# Substitutions in a nanobody directed at ribosomal protein bS20

The target was small ribosomal subunit protein bS20 from unclassified Candidatus Sumerlaeota.

Target sequence: MPNKESAKKRVRQNERKNQRNRAAKSEMRTMVKATLTEAQVTAAVPTEKLQGTQSLISRLCKRGVIHKKKAARIQSRLTRNVNKVAKKEE

Starting nanobody, numbered sequentially along the chain: QVQLQESGGGLVQAGGSLRLSCKASGISVSRDNMTWYRQAPGKERELVALIYGKYPGRTVDSVKGRFTISRDNVQNTVYLEMNNLKPEDTAVYYCNAESADDGEEYWGQGTQVTVSS

A model of the two together, with the target as the first chain:
Amino acid sequence: MPNKESAKKRVRQNERKNQRNRAAKSEMRTMVKATLTEAQVTAAVPTEKLQGTQSLISRLCKRGVIHKKKAARIQSRLTRNVNKVAKKEE
Amino acid sequence: QVQLQESGGGLVQAGGSLRLSCKASGISVSRDNMTWYRQAPGKERELVALIYGKYPGRTVDSVKGRFTISRDNVQNTVYLEMNNLKPEDTAVYYCNAESADDGEEYWGQGTQVTVSS
């Protein structure tokens, strides 16, 4: 009988966690794109934005929001793509 | 429903100035990735300027020192201040937003800028 209220509380807690995780992933993807776009615009590595984005990815990995293997892939691709677009102006 | 509406384009003589506005609804210019593009006749659309979050706005080298991107979070509007305009700046200017909430990309209909010599 008392487990009914405990089950409702756990459902609400899980929904709030899932919403936070979705928002965090969306912010990460937006920061990744913003970093790449600045690299295209300036034809240079956007050091501050790149560092901020890599830090966010590492924090999400440490929190378990994204898997370690996925975080490593995103970070590697981001660095490679930033360097590629920054060199487009030869 | 997300909408971007550009305004402020027109015909101007070389050396003149214009301020473009991109009024947004359904998104937040303070949080979202906001970009100006332009497309001249017969050319591919190209990046012009961007502004995102707490980071300073940036412009491409070809307009550096002449164009400034800014925003007004209260009116939910992004601006492109264009000074010392040149005939090569003639293009349709588009506002683009990528929402931080859902990652979707949105475009305005564009505003024509024509710079006569």

Every structure described here, and every gain, loss or lack of change in binding, was a computational estimate rather than a measurement.

## Round 1: position 98

The first substitution put phenylalanine in place of Glu98, a CDR3 residue that lay against the target's Lys33. The phenylalanine form was predicted to grip the target more tightly and became the current lead. Its ring reached the target's Arg29 and Thr30 as well as Lys33. Arginine and lysine carry their charges on long hydrocarbon stems, which probably gave the ring a nonpolar surface to rest on.

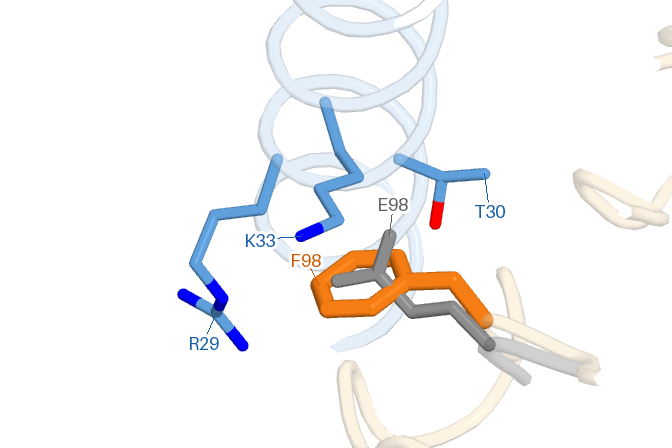
Phenylalanine (orange) in place of Glu98 (gray), with the target's Arg29, Thr30 and Lys33 in blue. Each close-up shows one of several predicted models, with close polar atoms joined by dashes; the text goes by what most predictions agree on, which may be fewer bonds.

## Round 2: position 50

Tyrosine was tried in place of Leu50, which sat in CDR2 against the target's Thr37, Glu38 and Val41. This variant was a weaker predicted binder than the current lead and was dropped. Tyrosine kept those contacts and added a hydrogen bond to Glu38, but the binder's Leu47 lost the target's Gln40, and its Arg58 lost Thr42. The larger ring may have disturbed the surrounding fit.

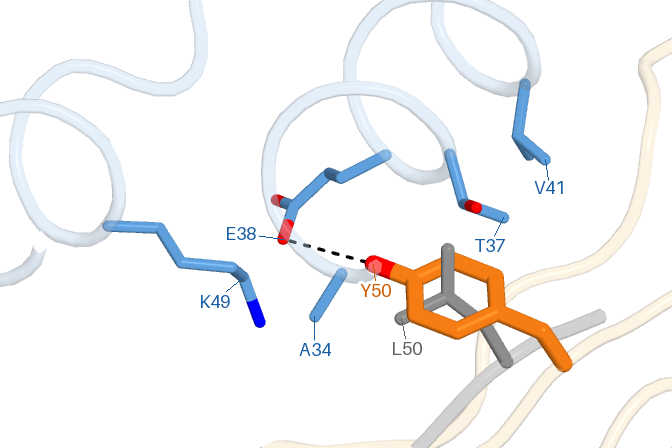
Tyrosine in place of Leu50, near the target's Thr37, Glu38 and Val41.

## Round 3: position 100

Leucine went in place of Ala100, a CDR3 residue that touched the target's Thr30 and hydrogen-bonded to it through the binder's backbone. The prediction flagged a possible large loss of affinity, and alanine stayed. No reliable arrangement of the complex emerged. With the backbone so close to the target helix, there was probably no room for leucine.

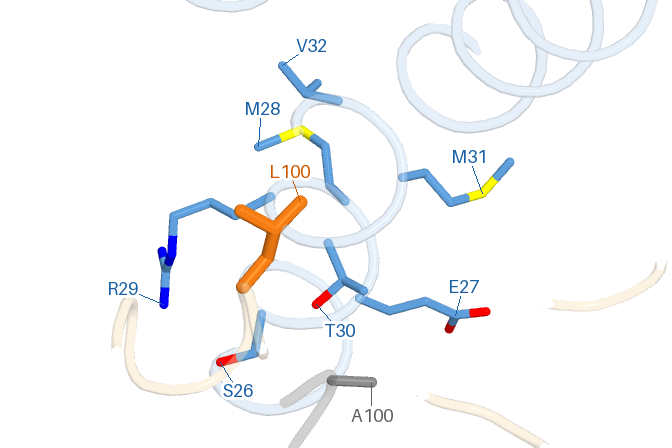
Leucine in place of Ala100, overlaid on the earlier design's pose near the target's Ser26, Arg29 and Thr30.

## Round 4: position 59

Alanine was put in place of Thr59, a CDR2 residue that only grazed the target's Val41. Under this substitution the modelled interface became neither stronger nor weaker, so threonine was kept. Alanine made the same marginal contact, suggesting that this side chain contributed little.

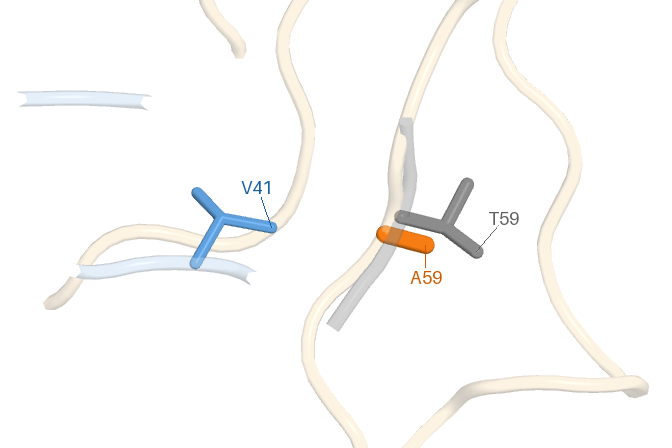
Alanine in place of Thr59, beside the target's Val41.

## Round 5: position 98

Tyrosine was tested in place of Phe98, whose ring covered the target's Arg29, Thr30 and Lys33. The tyrosine form was expected to grip about as tightly, and the current lead stood. It retained Thr30 and Lys33, though not Arg29. The shared aromatic ring apparently mattered more than the added hydroxyl.

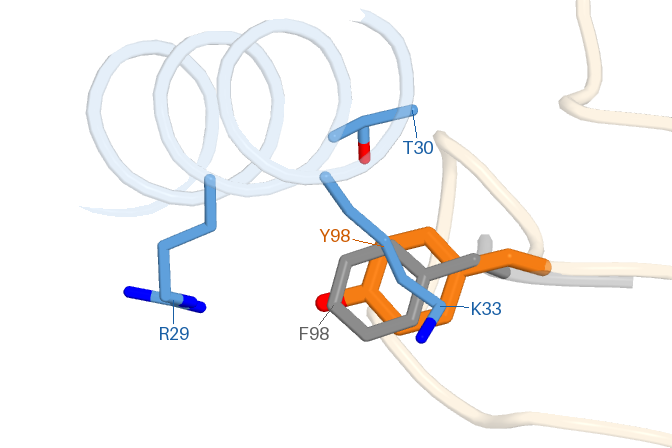
Tyrosine in place of Phe98, with the target's Arg29, Thr30 and Lys33.

## Round 6: position 55

Arginine was introduced in place of Tyr55, which leaned from CDR2 onto the target's Glu48 and Lys49. The variant was a far weaker predicted binder and was discarded. Its placement on the target was too uncertain to read contacts from. Losing the ring and bringing a positive charge near Lys49 could both have hurt.

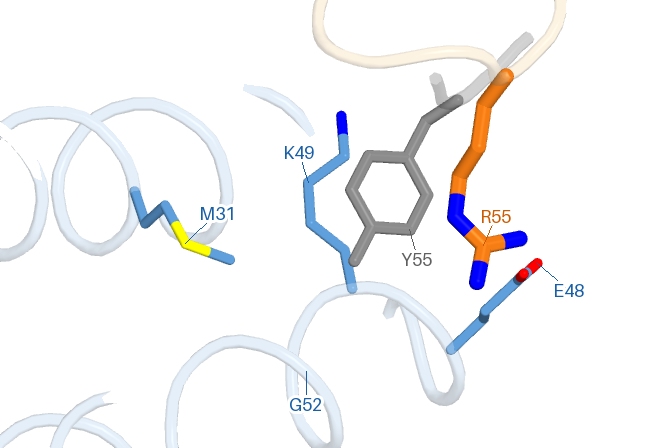
Arginine in place of Tyr55, overlaid on the earlier design's pose near the target's Met31, Glu48 and Lys49.

## Round 7: positions 101 and 105

Two CDR3 substitutions came together: glutamine in place of Asp101 and aspartate in place of Glu105. The backbone of Asp101 had hydrogen-bonded to the target's Ser26, while Glu105 had just brushed the target's Lys33. The prediction pointed to a possible affinity gain, and the double variant became the current lead.

The backbone of Gln101 now bonded to Arg29 of the target, and Asp105 formed a salt bridge with Lys33. The binder's Asn33 also gained contact with Lys33 and hydrogen bonds to the target backbone at Thr30 and Ala34. The binder may have settled more closely, but neither substitution could be credited alone.

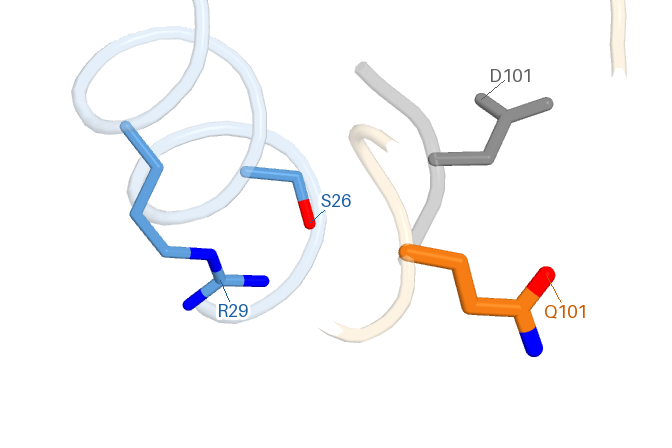
Glutamine in place of Asp101, with the target's Ser26 and Arg29.

## Round 8: position 33

Valine was placed at the CDR1 position held by Asn33, which touched the target's Lys33 and Ala34 and hydrogen-bonded to its backbone at Thr30 and Ala34. The modelled interface became much stronger, and this design took over as the current lead.

Valine gave up the hydrogen bonds but nestled against all three target residues. Elsewhere, the binder's Leu47 gained contact with the target's Thr37, while Leu50 lost Val41. Burying a polar amide costs it its bonds to water, so a compact nonpolar group probably suited this patch better.

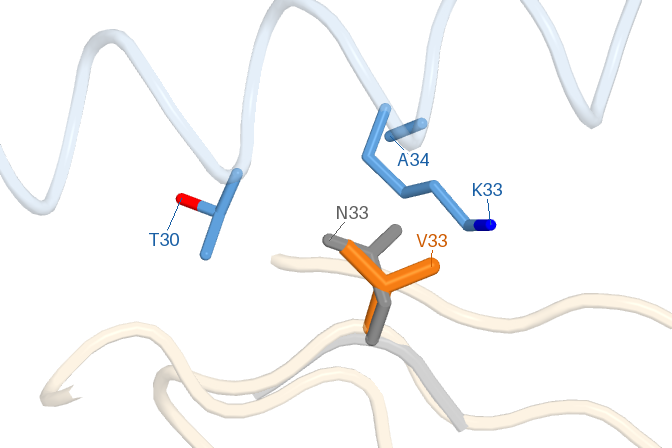
Valine in place of Asn33, against the target's Thr30, Lys33 and Ala34.

## Round 9: position 33

Aspartate was then tried in place of Val33, which met the target's Thr30, Lys33 and Ala34. The aspartate form was predicted to grip far less tightly, and valine remained. The complex could not be modelled with confidence. A carboxylate is even costlier to bury than an amide, consistent with a preference for a nonpolar side chain here.

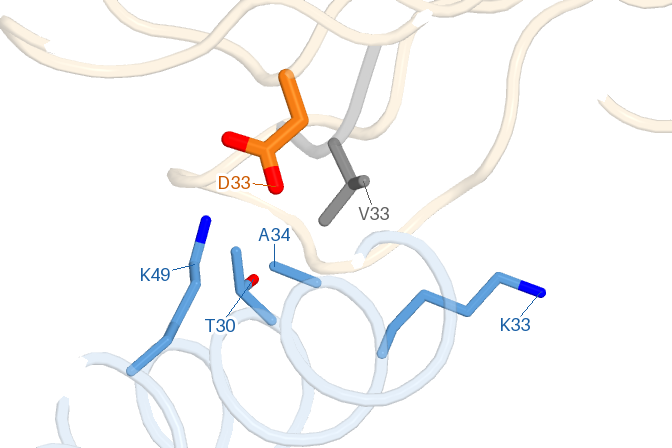
Aspartate in place of Val33, near the target's Thr30, Lys33 and Ala34.

## Round 10: position 98

The original glutamate was restored in place of Phe98, removing the ring that spanned the target's Arg29, Thr30 and Lys33. Compared with the current lead, this was a much weaker computed binder, and it was rejected.

Glutamate formed a salt bridge with Lys33 but touched neither of the other two. Despite some new CDR3 contacts, the binder's Val33 lost Thr30 and Lys33, and its Tyr52 lost a hydrogen bond to Thr30. An ion pair apparently could not replace the ring's broad coverage.

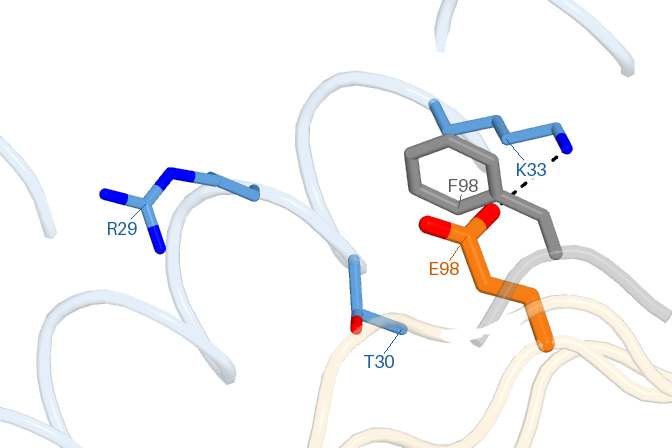
Glutamate in place of Phe98, with the target's Arg29, Thr30 and Lys33.

## Round 11: position 98

Arginine was next put in place of Phe98, over the same three target residues. The calculation flagged a possible large drop in affinity, so phenylalanine was retained.

Arginine touched only the target's Lys33, bringing like charges together. Hydrogen bonds from the binder's Tyr52 to Thr30 and from its Ala100 backbone to Arg29 disappeared. Repulsion may have contributed, but since both charges fared badly and both rings did well, the missing ring was the likelier common cause.

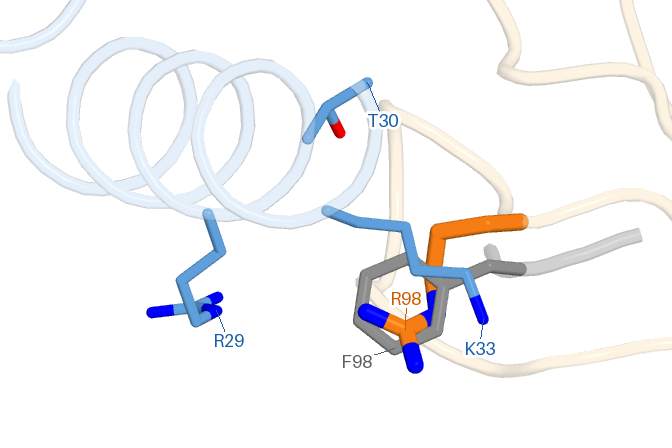
Arginine in place of Phe98, with the target's Arg29, Thr30 and Lys33.

## Round 12: position 52

Tryptophan went in place of Tyr52, a CDR2 residue that rested on the target's Thr30, Met31 and Ala34 and hydrogen-bonded to Thr30. With this substitution the predicted interface became weaker, and tyrosine stayed. Tryptophan kept the three contacts and reached the target's Lys49, but made no hydrogen bond to Thr30. That loss, or its extra bulk, probably outweighed the added contact.

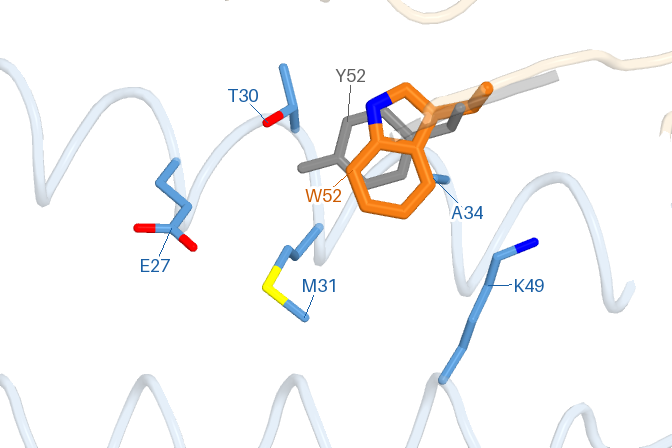
Tryptophan in place of Tyr52, near the target's Thr30, Met31, Ala34 and Lys49.

## Round 13: position 55

Phenylalanine was tested in place of Tyr55, which by now lay against the target's Met31 and Lys49. The phenylalanine form was computed to hold the target about as tightly and was not adopted. It kept both contacts and also touched Glu48. Taken with the arginine result, this suggested that the ring mattered and the hydroxyl was dispensable.

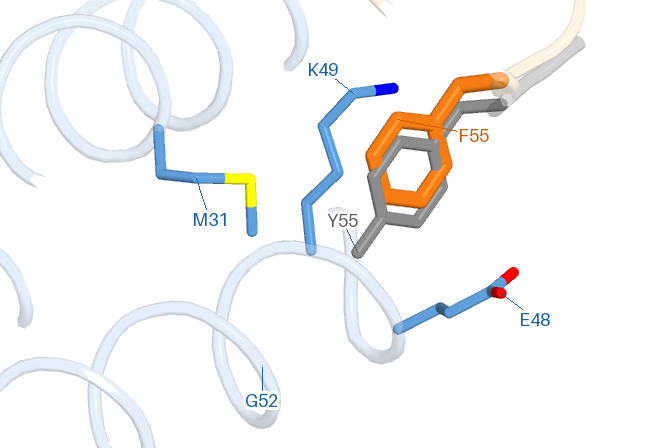
Phenylalanine in place of Tyr55, with the target's Met31, Glu48 and Lys49.

## Round 14: position 105

Glutamine was put in place of Asp105, the CDR3 salt-bridge partner of the target's Lys33. The variant was predicted to be about as effective a binder as the current lead, which kept its aspartate. Glutamine made only glancing contact with Lys33. The bridge therefore seemed worth little in this design, perhaps because water competed for both charges.

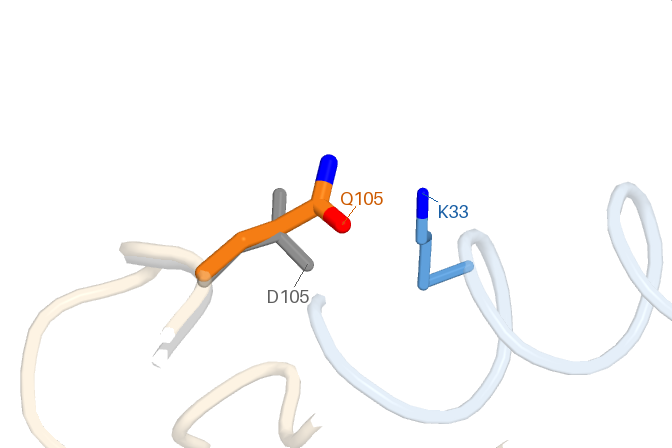
Glutamine in place of Asp105, beside the target's Lys33.

## Round 15: position 102

Glycine was introduced in place of Asp102, a CDR3 residue in faint contact with the target's Arg29. The prediction signalled a possible affinity loss, and aspartate was kept.

Glycine made no lasting contact. Although the binder's Ala100 gained the target's Thr30, Val33 lost Lys33, Phe98 lost Arg29, and Tyr52 lost its hydrogen bond to Thr30. Glycine may have loosened the loop, or removing a negative charge may have reduced attraction to this basic helix.

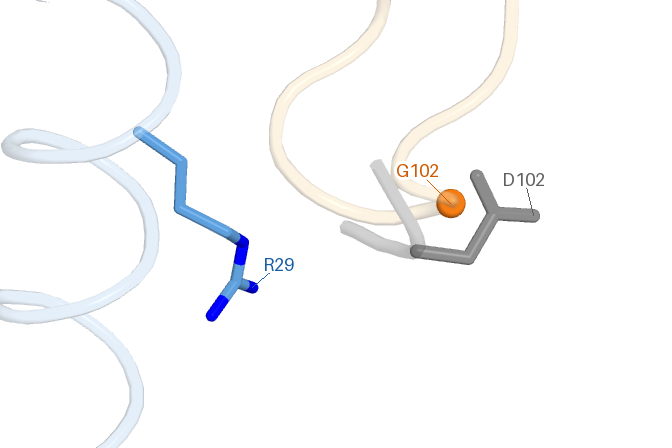
Glycine in place of Asp102, near the target's Arg29.

## Round 16: position 99

Glycine was also tried in place of Ser99, which skimmed the target's Arg29 and Thr30 from CDR3. The modelled interface became weaker, and serine stayed.

Glycine remained marginally in touch with Thr30, and small gains appeared elsewhere, but the binder's Phe98 and Ala100 both lost their hold on Arg29. Serine probably helped shape the loop that positioned those neighbours.

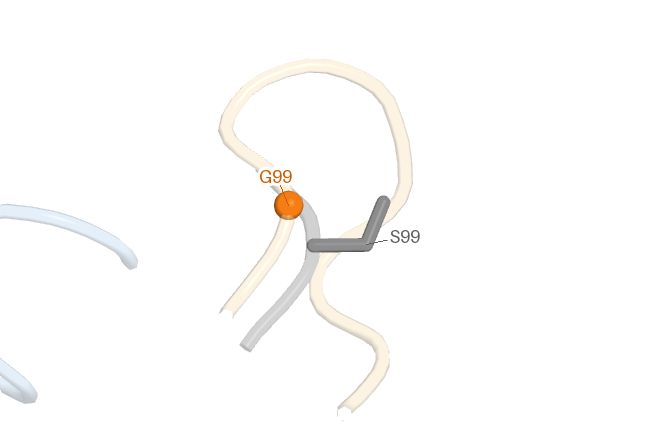
Glycine in place of Ser99, with no target residue close enough to be drawn.

## Round 17: position 58

Serine went in place of Arg58, a CDR2 residue that lay against the target's Glu38 and formed a salt bridge with it. The serine form was expected to grip about as tightly, leaving the current lead unchanged. Serine hydrogen-bonded to Glu38 instead, so a small polar partner apparently sufficed.

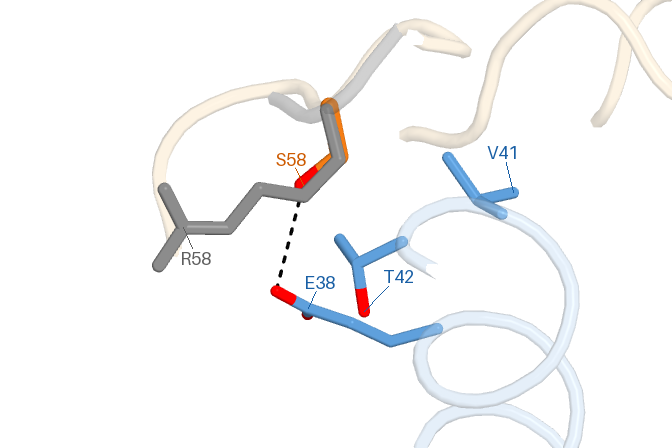
Serine in place of Arg58, near the target's Glu38, Val41 and Thr42.

## The best design and what the target favored

The best design came from round 8 and carried Val33, Phe98, Gln101 and Asp105. It was predicted to bind far better than the starting nanobody, with a confidently modelled interface.

Final sequence: QVQLQESGGGLVQAGGSLRLSCKASGISVSRDVMTWYRQAPGKERELVALIYGKYPGRTVDSVKGRFTISRDNVQNTVYLEMNNLKPEDTAVYYCNAFSAQDGEDYWGQGTQVTVSS

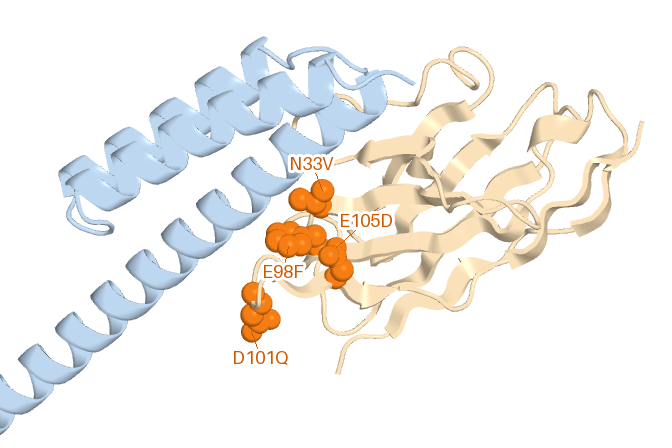
The whole final complex, with the target in pale blue, the binder in pale orange and the side chains that differ from the start as orange spheres.

The predictions favored close nonpolar coverage of the target helix from Arg29 to Ala34. On the binder, this meant compact, hydrophobic valine at 33, phenylalanine or tyrosine at 98, and tyrosine at 52 to hydrogen-bond with the target's Thr30. Small alanine suited position 100, whose backbone bonded to the target's Ser26 and Arg29.

Further along, the models favored leucine at binder position 50, against the target's Thr37 and Glu38, and an aromatic ring at 55, against Met31 and Lys49. The framework residues Leu47 and Val60 covered the target's Val41 but were never varied. Binder positions 58, 59 and 105 tolerated the substitutions tried, and neither salt bridge appeared essential.

The predictions argued against the charged side chains tried at binder positions 33, 55 and 98, extra bulk at 50, 52 and 100, and glycine at 99 or 102. On this charged target, they rewarded a snug fit more consistently than an added ion pair or hydrogen bond.